# Nanobody design against an acyltransferase

The target is acyl-[acyl-carrier-protein]--UDP-N-acetylglucosamine O-acyltransferase from the spotted fever group, possibly a single domain of it.

Target sequence: MKVYDSVKCNVVFGSAISNIQLGNLEEAEKNIQMMEDMFNQNLVDQTDIATIYYAKAKLFNIQGKNYEALRRIDDTINACIENGMKPQDLFLTGSYFIKLDVLNNLKKHQEALSLLE

Starting nanobody, numbered sequentially along the chain: QVQLVESGGGLVQAGASLRLSCAASGSIKDGYIIEHGWYRQAPGKQRELVAAIRSAGGSTNYADSVKGRFTISRDRAKNMVYLQMNSLKPEDTAVYYCNFDFRDNGKKKQSWGQGTQVTVSS

Structure prediction before any mutation:
């Protein structure tokens, strides 16, 4: 029960992303719920909250749920920064690219241009 | 709602040690804890940070006036945060407050305890 396994956490995250890409959205939701359960039971590192929010944002994005995706990608970015990630970190950079896509879908082009600066 | 209760304060002589405890209860529905802290406020002075420990990674930060004497730690399983205070000085006399910085439903929030008095006599 108290065995922390970063490999298991990473595998579940990878499964969620793969299922999103394959359109297996119900299975992606199950992967994300498993990650949340591990987080809420203190079975993973606190930095894993960012990967959970990222997976949720990506799921909402593919579903066309743009406001929900925007909320969750903002949660991702905030968690990354508060976890000490630097602007050059690939995960944080990737999160900004998702935000750009979501803002463009929402026709918030001026706000999206602000992220590019 | 997160609730914080401090304990372990008291009256001691200079050079003594005290251990403050902070019990956290309640839950965050959608969010995470950013940082736990101990602050203190002496009469007529501003509240100041004494020690903090980040939830992610566990890095610590101490006021210069307490470095080497005070140690912040936490027991995540028990939802407890501690401040071990060694080599106490009269200048450490203050009300000590436990604090959480956290996010709840995307918004940054703070929770504070009621405070516990520490008095260090010469």
């Amino acid at each position: 029960m108290k065995v922390y396994d970063s490999v298991k956490c990473n595998v579940v995250f990878g499964s969620a992303i793969s299922n999103i890409q394959l359109g297996n959205l119900e299975e992606a939701e199950k992967n994300i719920q498993m990650m949340e359960d591990m987080f809420n039971q203190n079975l993973v590192d606190q930095t894993d909250i960012a990967t959970i929010y990222y997976a949720k944002a990506k799921l909402f994005n593919i579903q066309g749920k743009n406001y929900e995706a925007l909320r969750r990608i903002d949660d991702t970015i905030n968690a990354c920064i508060e976890n000490g990630m630097k602007p050059q970190d690939l995960f944080l950079t990737g999160s900004y690219f998702i935000k750009l896509d979501v803002l463009n879908n929402l026709k918030k082009h001026q706000e999206a241009l602000s992220l590019l600066e | 709602q997160v609730q914080l209760v401090e304990s372990g304060g008291g009256l001691v002589q200079a050079g003594a040690s005290l251990r403050l405890s902070c019990a956290a209860s309640g839950s965050i529905k959608d969010g995470y804890i950013i940082e736990h802290g101990w602050y203190r406020q002496a009469p007529g002075k501003q509240r100041e940070l004494v020690a903090a420990i980040r939830s992610a990674g566990g890095s610590t930060n101490y006021a210069d006036s307490v470095k080497g004497r005070f140690t912040i730690s936490r027991d995540r399983a028990k939802n407890m945060v501690y401040l071990q205070m060694n080599s106490l000085k009269p200048e450490d006399t203050a009300v000590y407050y436990c604090n959480f910085d956290f996010r709840d439903n995307g918004k940054k929030k703070q929770s504070w305890g009621q405070g516990t008095q520490v008095t260090v006599s010469s």

All structures and binding effects described here are computed predictions rather than measurements.

## Step 1: D30F

What follows when phenylalanine replaces Asp30 in the binder's CDR1?

Result: Predicted affinity increases, and D30F is carried forward. Asp30 forms salt bridges with target Arg71 and Arg72. With phenylalanine the pose shifts, and the ring rests against target Glu36, Phe39, Ile49, Ile52 and Tyr53. Covering this largely hydrophobic patch probably outweighs the lost charge pairs.

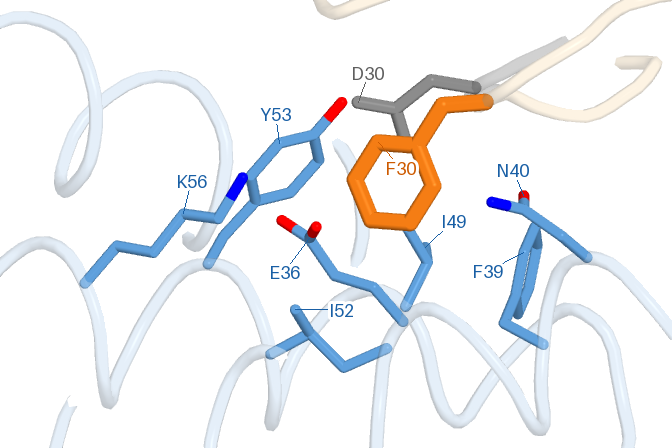
D30F by target Phe39, Ile49 and Tyr53, with the old binder overlaid on the new pose (old side chain gray, new orange, target residues blue). The close-ups each come from a single predicted structure, whose polar contacts are dashed; some don't hold up in repeat predictions, and the text doesn't count them.

## Step 2: F30Y

How does tyrosine compare with the current lead's Phe30?

Result: The variant is predicted to bind worse. Tyr30 keeps target Phe39, Ile49 and Tyr53 but loses Glu36 and Ile52. Its hydroxyl may keep the ring from settling as closely.

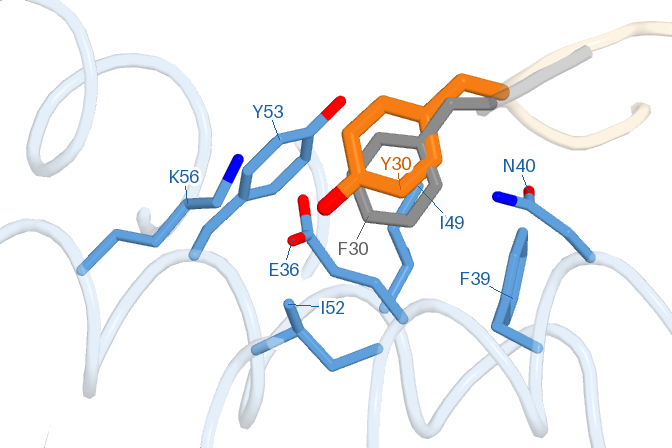
F30Y among target Glu36, Phe39, Ile52 and Tyr53.

## Step 3: R54D

What does reversing the charge of Arg54 in CDR2 do?

Result: Predicted affinity decreases sharply. Arg54 only grazes target Glu82, yet with aspartate no reliable binding pose emerges. Repulsion between the acidic groups is a plausible cause.

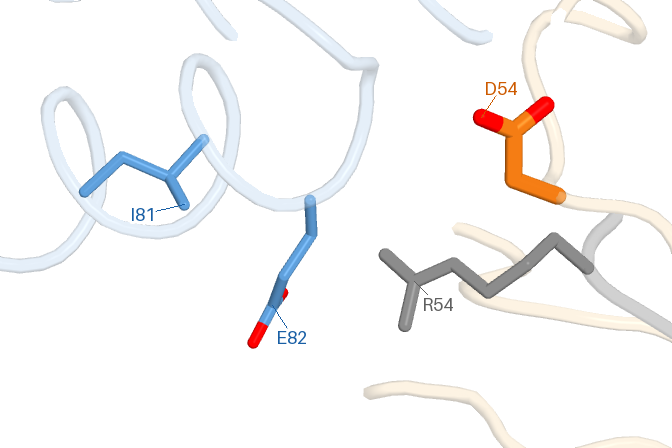
R54D near target Ile81 and Glu82.

## Step 4: I34H

How does histidine fare in place of Ile34 in CDR1?

Result: The change is computed to be strongly unfavorable. Both side chains touch target Glu82, and binder Phe30 gains contact with target Lys56. However, binder Tyr32 loses its hydrogen bond to the target's Ala79 backbone, and binder Arg103 leaves target Asn78. The polar ring may unsettle its neighbors.

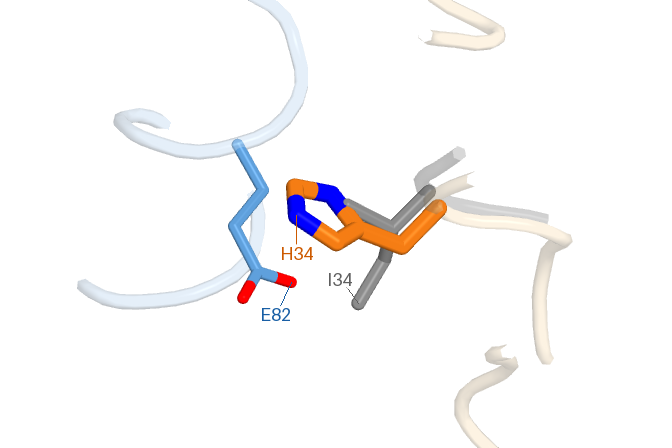
I34H beside target Glu82.

## Step 5: G106H

What happens when Gly106 in CDR3 becomes histidine?

Result: Predicted affinity is lower. Glycine's backbone hydrogen-bonds to target Tyr53, whereas histidine touches and hydrogen-bonds to both Tyr53 and Asp75. Binder Ser55 also gains a bond to target Gln46. Despite these additions, binder Tyr32 loses its bond to the target's Ala79 backbone, as in step 4, which may matter more.

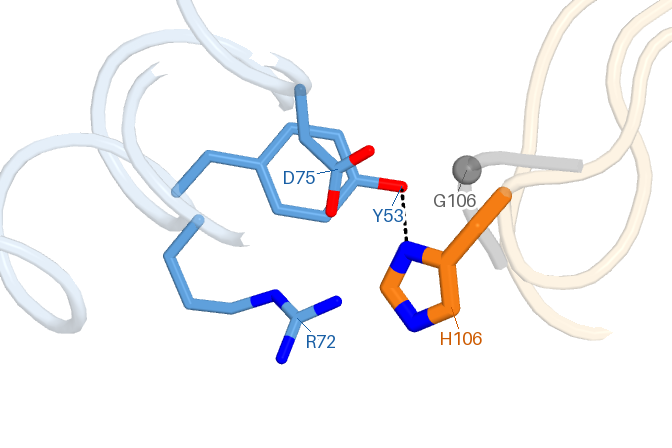
G106H near target Tyr53, Arg72 and Asp75.

## Step 6: G31K/Y32S

What comes of changing these neighbors in CDR1 together?

Result: The pair is predicted to bind much worse, with no dependable pose. In the current lead, Gly31 skims target Phe39 and Ile49. Tyr32 lies against target Gln46, Ile49, Ala79 and Glu82, hydrogen-bonding to Glu82 and the Ala79 backbone. Serine cannot span that surface and lysine may crowd it, but their effects cannot be separated.

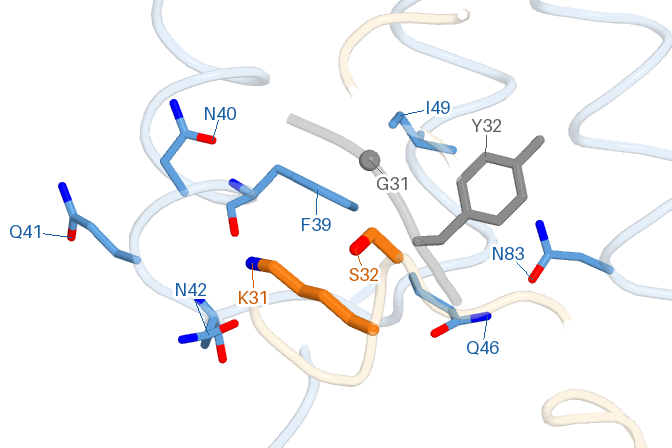
G31K/Y32S overlaid on the earlier pose, near target Phe39, Gln46 and Ile49.

## Step 7: F30Q/S55L

How does glutamine in CDR1 combine with leucine in CDR2?

Result: Predicted affinity is far lower, and the model finds no convincing pose. Ser55 only brushes target Gln46, while Phe30 covers the hydrophobic patch. Trading that ring for a polar amide is the likelier cause, though leucine may contribute.

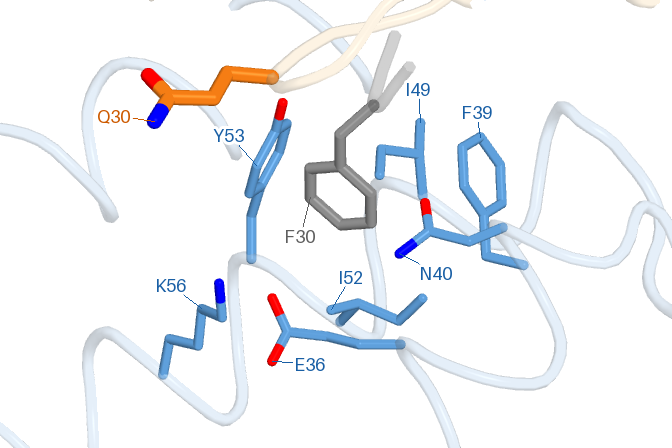
F30Q near target Phe39, Ile49, Ile52 and Tyr53.

## Step 8: I34M/R103I/N105F

What is the effect of these hydrophobic substitutions in CDR1 and CDR3?

Result: They are computed to be highly unfavorable, leaving the pose uncertain. In the current lead, Ile34 touches target Glu82, Arg103 meets target Asn78 and forms a salt bridge with Glu82, and Asn105 hydrogen-bonds to target Arg72. The new side chains cannot replace those polar bonds, which may explain the loss.

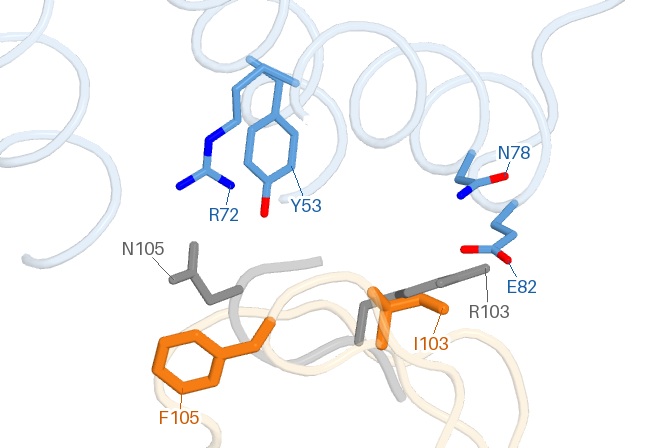
R103I/N105F overlaid on the earlier pose, near target Arg72, Asn78 and Glu82.

## Step 9: S55N

Does it matter whether CDR2 position 55 is serine or asparagine?

Result: Predicted affinity is essentially unchanged, so Ser55 stays. Either small polar side chain makes only glancing contact with target Gln46.

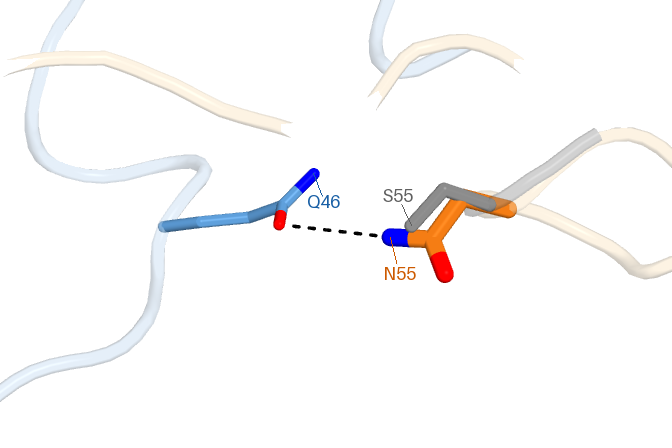
S55N beside target Gln46.

## Step 10: F30Y/R54V/A56K

How does Tyr30 fare alongside these CDR2 changes?

Result: Predicted affinity decreases steeply. Tyr30 hydrogen-bonds to target Glu36 but loses Ile52, and Val54 has no lasting contact. Lys56 keeps alanine's contact with target Asn83, adding Thr47 and a salt bridge to Asp45. Binder Gly106 loses its bond to target Tyr53. Tyrosine alone costs less, suggesting that the CDR2 changes add to the penalty despite the new salt bridge.

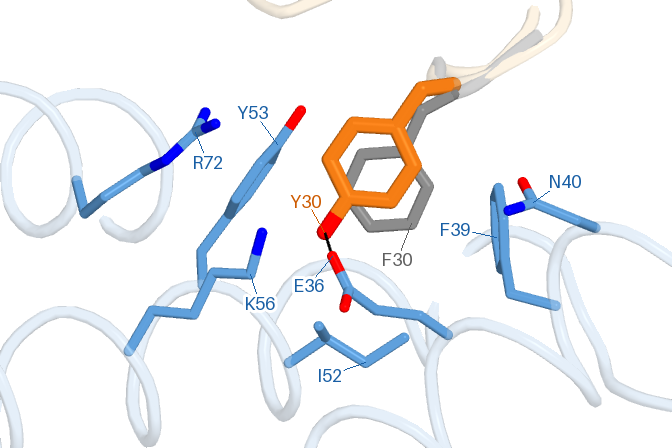
F30Y near target Glu36, Phe39 and Tyr53.

## Step 11: S55W/A56T

What do tryptophan and threonine do at adjacent CDR2 positions?

Result: This variant is predicted to bind better and becomes the current lead. Trp55 lies against target Gln46, which serine scarcely reaches. Thr56 keeps alanine's contact with target Asn83, adds Thr47, and hydrogen-bonds to Gln46 and Asn83. Binder framework Arg76 gains a salt bridge with target Asp45, while binder Gly106 loses its bond to target Tyr53. A broad ring and a small hydroxyl side chain seem to suit this polar surface, though neither is tested alone.

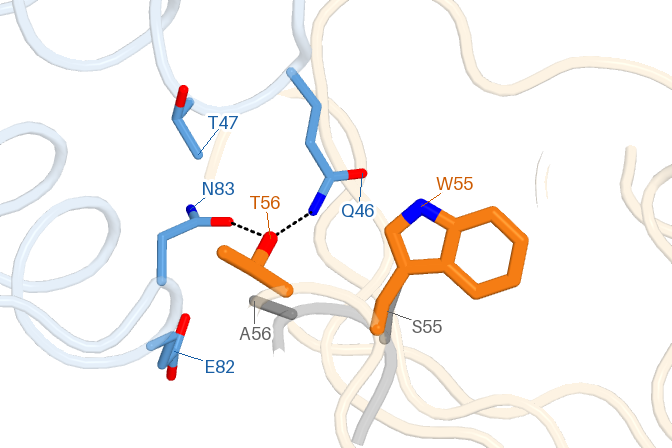
S55W/A56T near target Gln46, Thr47 and Asn83.

## Step 12: F30E/I33V/R103K

What happens with glutamate and valine in CDR1 and lysine in CDR3?

Result: Predicted affinity is much lower, and no trustworthy pose remains. Valine could in principle retain Ile33's backbone bond to target Gln46, and lysine keeps the charge that Arg103 offers target Glu82. Glutamate, a charge facing the hydrophobic patch and target Glu36, is the main suspect, although it is not isolated.

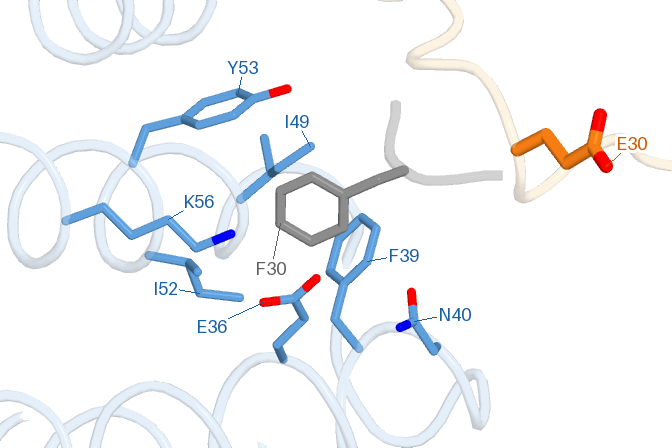
F30E overlaid on the earlier pose, near target Glu36, Phe39 and Ile49.

## Step 13: F30D/T56A/S59Y

What if positions 30 and 56 revert while Ser59 in CDR2 becomes tyrosine?

Result: The combination is computed to be very unfavorable. The pose shifts, and Asp30 again pairs with target Arg71 and Arg72, also hydrogen-bonding to Tyr53. Ala56 retains only its contact with target Asn83, and position 59 makes no stable contact either way. As in step 1, the salt bridges appear a poor substitute for the ring.

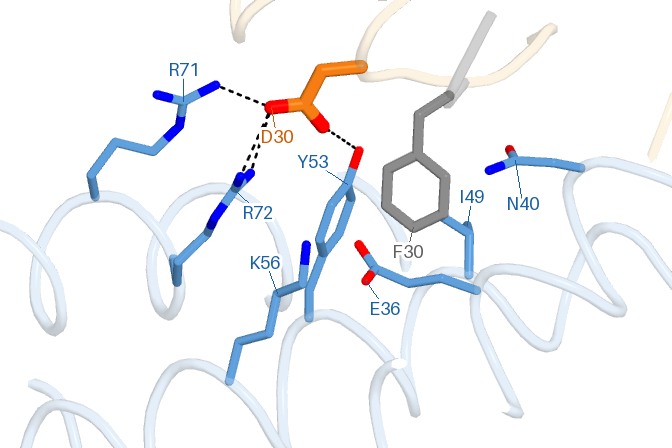
F30D near target Tyr53, Arg71 and Arg72.

## Step 14: I34V

What does shortening Ile34 to valine do?

Result: Predicted affinity stays about level, and Ile34 is retained. Valine still touches target Glu82. Binder Phe30, Asn105 and Gly106 gain contacts with target Lys56, Arg72 and Tyr53 respectively, without clear benefit. Unlike histidine, valine preserves isoleucine's branched, nonpolar character, which probably explains the tolerance.

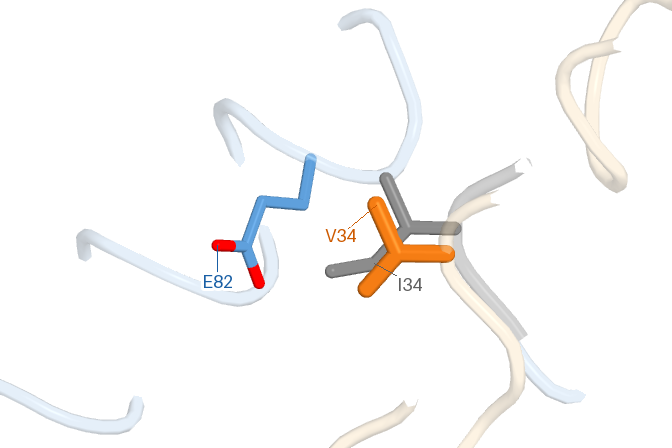
I34V beside target Glu82.

## Step 15: I33P/I34Y/R103D

How do proline and tyrosine in CDR1 combine with aspartate in CDR3?

Result: The variant is predicted to bind far worse and has no well-defined pose. Each change could contribute. Proline lacks a backbone NH and may disrupt Ile33's bond to target Gln46, tyrosine adds bulk beside target Glu82, and aspartate replaces Arg103's attraction to Glu82 with likely repulsion.

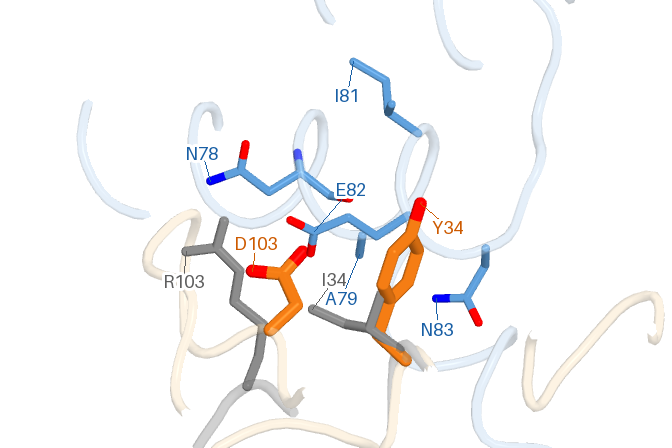
I34Y/R103D overlaid on the earlier pose, near target Asn78 and Glu82.

## Step 16: K29L/F30I/T56S

What follows from aliphatic residues in CDR1 together with serine in CDR2?

Result: Predicted affinity decreases greatly. Position 29 stays marginal, grazing target Phe39 instead of Asn40. Ile30 leaves the hydrophobic patch and touches only target Asn40, while Ser56 keeps contact with target Asn83 but loses threonine's hydrogen bonds. New bonds from binder Trp55 and Asn105 to target Gln46 and Arg72, respectively, apparently cannot compensate.

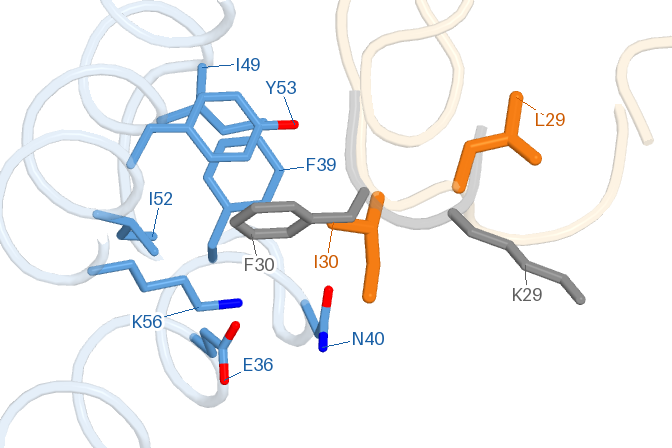
K29L/F30I near target Phe39, Asn40 and Ile49.

## Step 17: H36Q/N105D/G106S

How does glutamine at CDR1 position 36 combine with these CDR3 changes?

Result: Predicted affinity is higher, and all three changes enter the current lead. Ser106 hydrogen-bonds to target Asp75, which glycine only brushes. Position 36 has no persistent contact before or after, and Asp105 gives up asparagine's faint contacts with target Tyr53, Arg71 and Arg72. Binder Trp55 gains a bond to target Gln46, while binder Arg76 loses its salt bridge to target Asp45. Serine may supply a polar bond without histidine's bulk, but the credit belongs to the group.

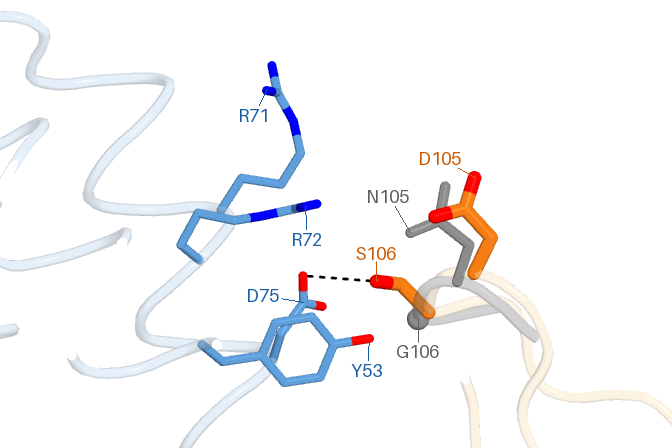
N105D/G106S near target Arg71, Arg72 and Asp75.

## Step 18: Y32M/I34H

What do methionine and histidine do together in CDR1?

Result: The pair is computed to be severely unfavorable, with no credible pose. Methionine lacks the ring and hydroxyl with which Tyr32 engages target Ala79 and Glu82. Histidine alone is already costly in step 4, so methionine's share is unclear.

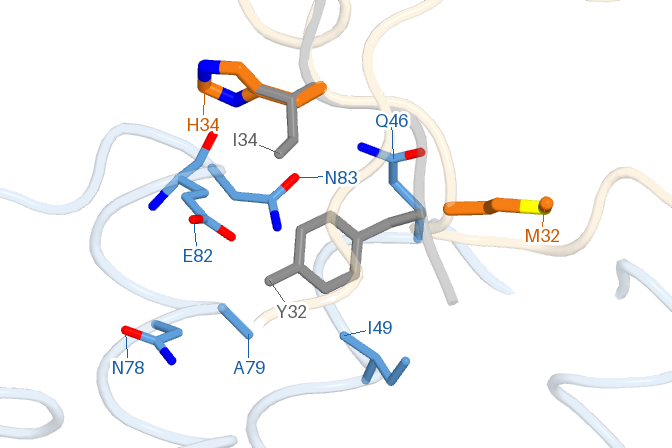
Y32M/I34H overlaid on the earlier pose, near target Gln46, Ala79 and Glu82.

## Step 19: F30V

How does valine compare with Phe30 in CDR1?

Result: Predicted affinity is far lower. Val30 scarcely reaches target Ile49 and Tyr53, and binder Tyr32 stops resting against target Glu82. Salt bridges form from binder Arg76 to target Asp45 and from binder Asp105 to target Arg71, without offsetting the loss. Hydrophobicity alone seems insufficient without the ring's size and shape.

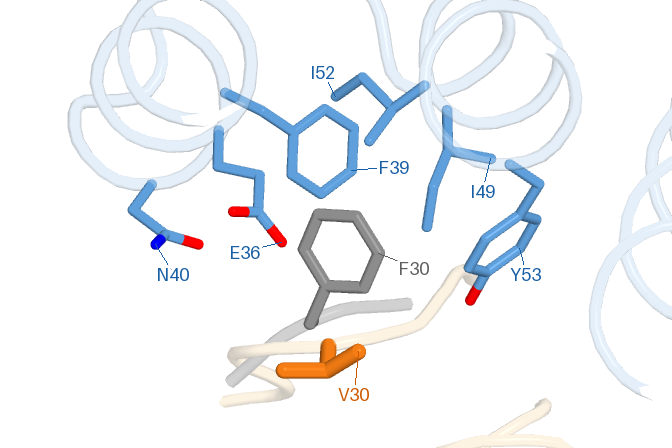
F30V near target Phe39, Ile49 and Tyr53.

## The resulting design

The best design comes from step 17 and carries D30F/H36Q/S55W/A56T/N105D/G106S. It is predicted to bind far better than the starting nanobody, with moderate confidence in the modelled interface.

Final sequence: QVQLVESGGGLVQAGASLRLSCAASGSIKFGYIIEQGWYRQAPGKQRELVAAIRWTGGSTNYADSVKGRFTISRDRAKNMVYLQMNSLKPEDTAVYYCNFDFRDDSKKKQSWGQGTQVTVSS

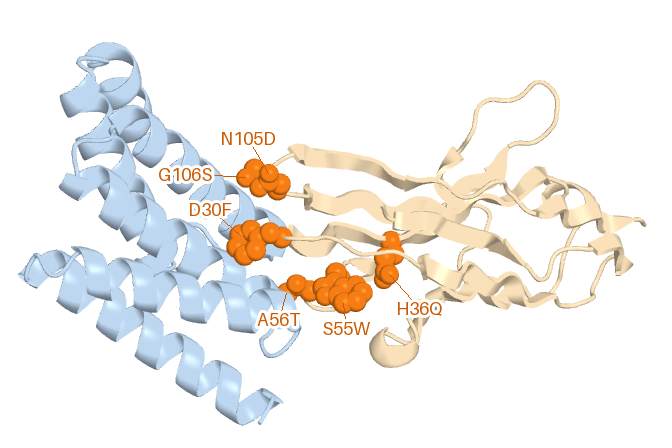
The final complex, with the target pale blue, the binder pale orange and side chains that differ from the start as orange spheres.

## What the predictions favor

The clearest preference is for phenylalanine at binder position 30, covering target Glu36, Phe39, Ile49, Ile52 and Tyr53. Tyrosine, valine and aspartate each give lower predicted affinity, as do combinations containing glutamine, glutamate or isoleucine there.

Around target Ala79 and Glu82, the predictions favor keeping the ring and hydroxyl of binder Tyr32, isoleucine or valine at position 34, and arginine at 54 and 103. The evidence for Tyr32 and Arg103 comes only from combined changes.

Target Gln46 and Asn83 suit binder Trp55 and Thr56 as a pair, supported by the backbone bond from binder Ile33 to Gln46. A small hydroxyl side chain at binder position 106 reaches target Asp75, and is favored together with binder Gln36 and Asp105.

The predictions argue against histidine at binder positions 34 and 106, acidic residues facing target Glu82, and gaining salt bridges or hydrogen bonds at the expense of the contacts made by binder Phe30 and Tyr32.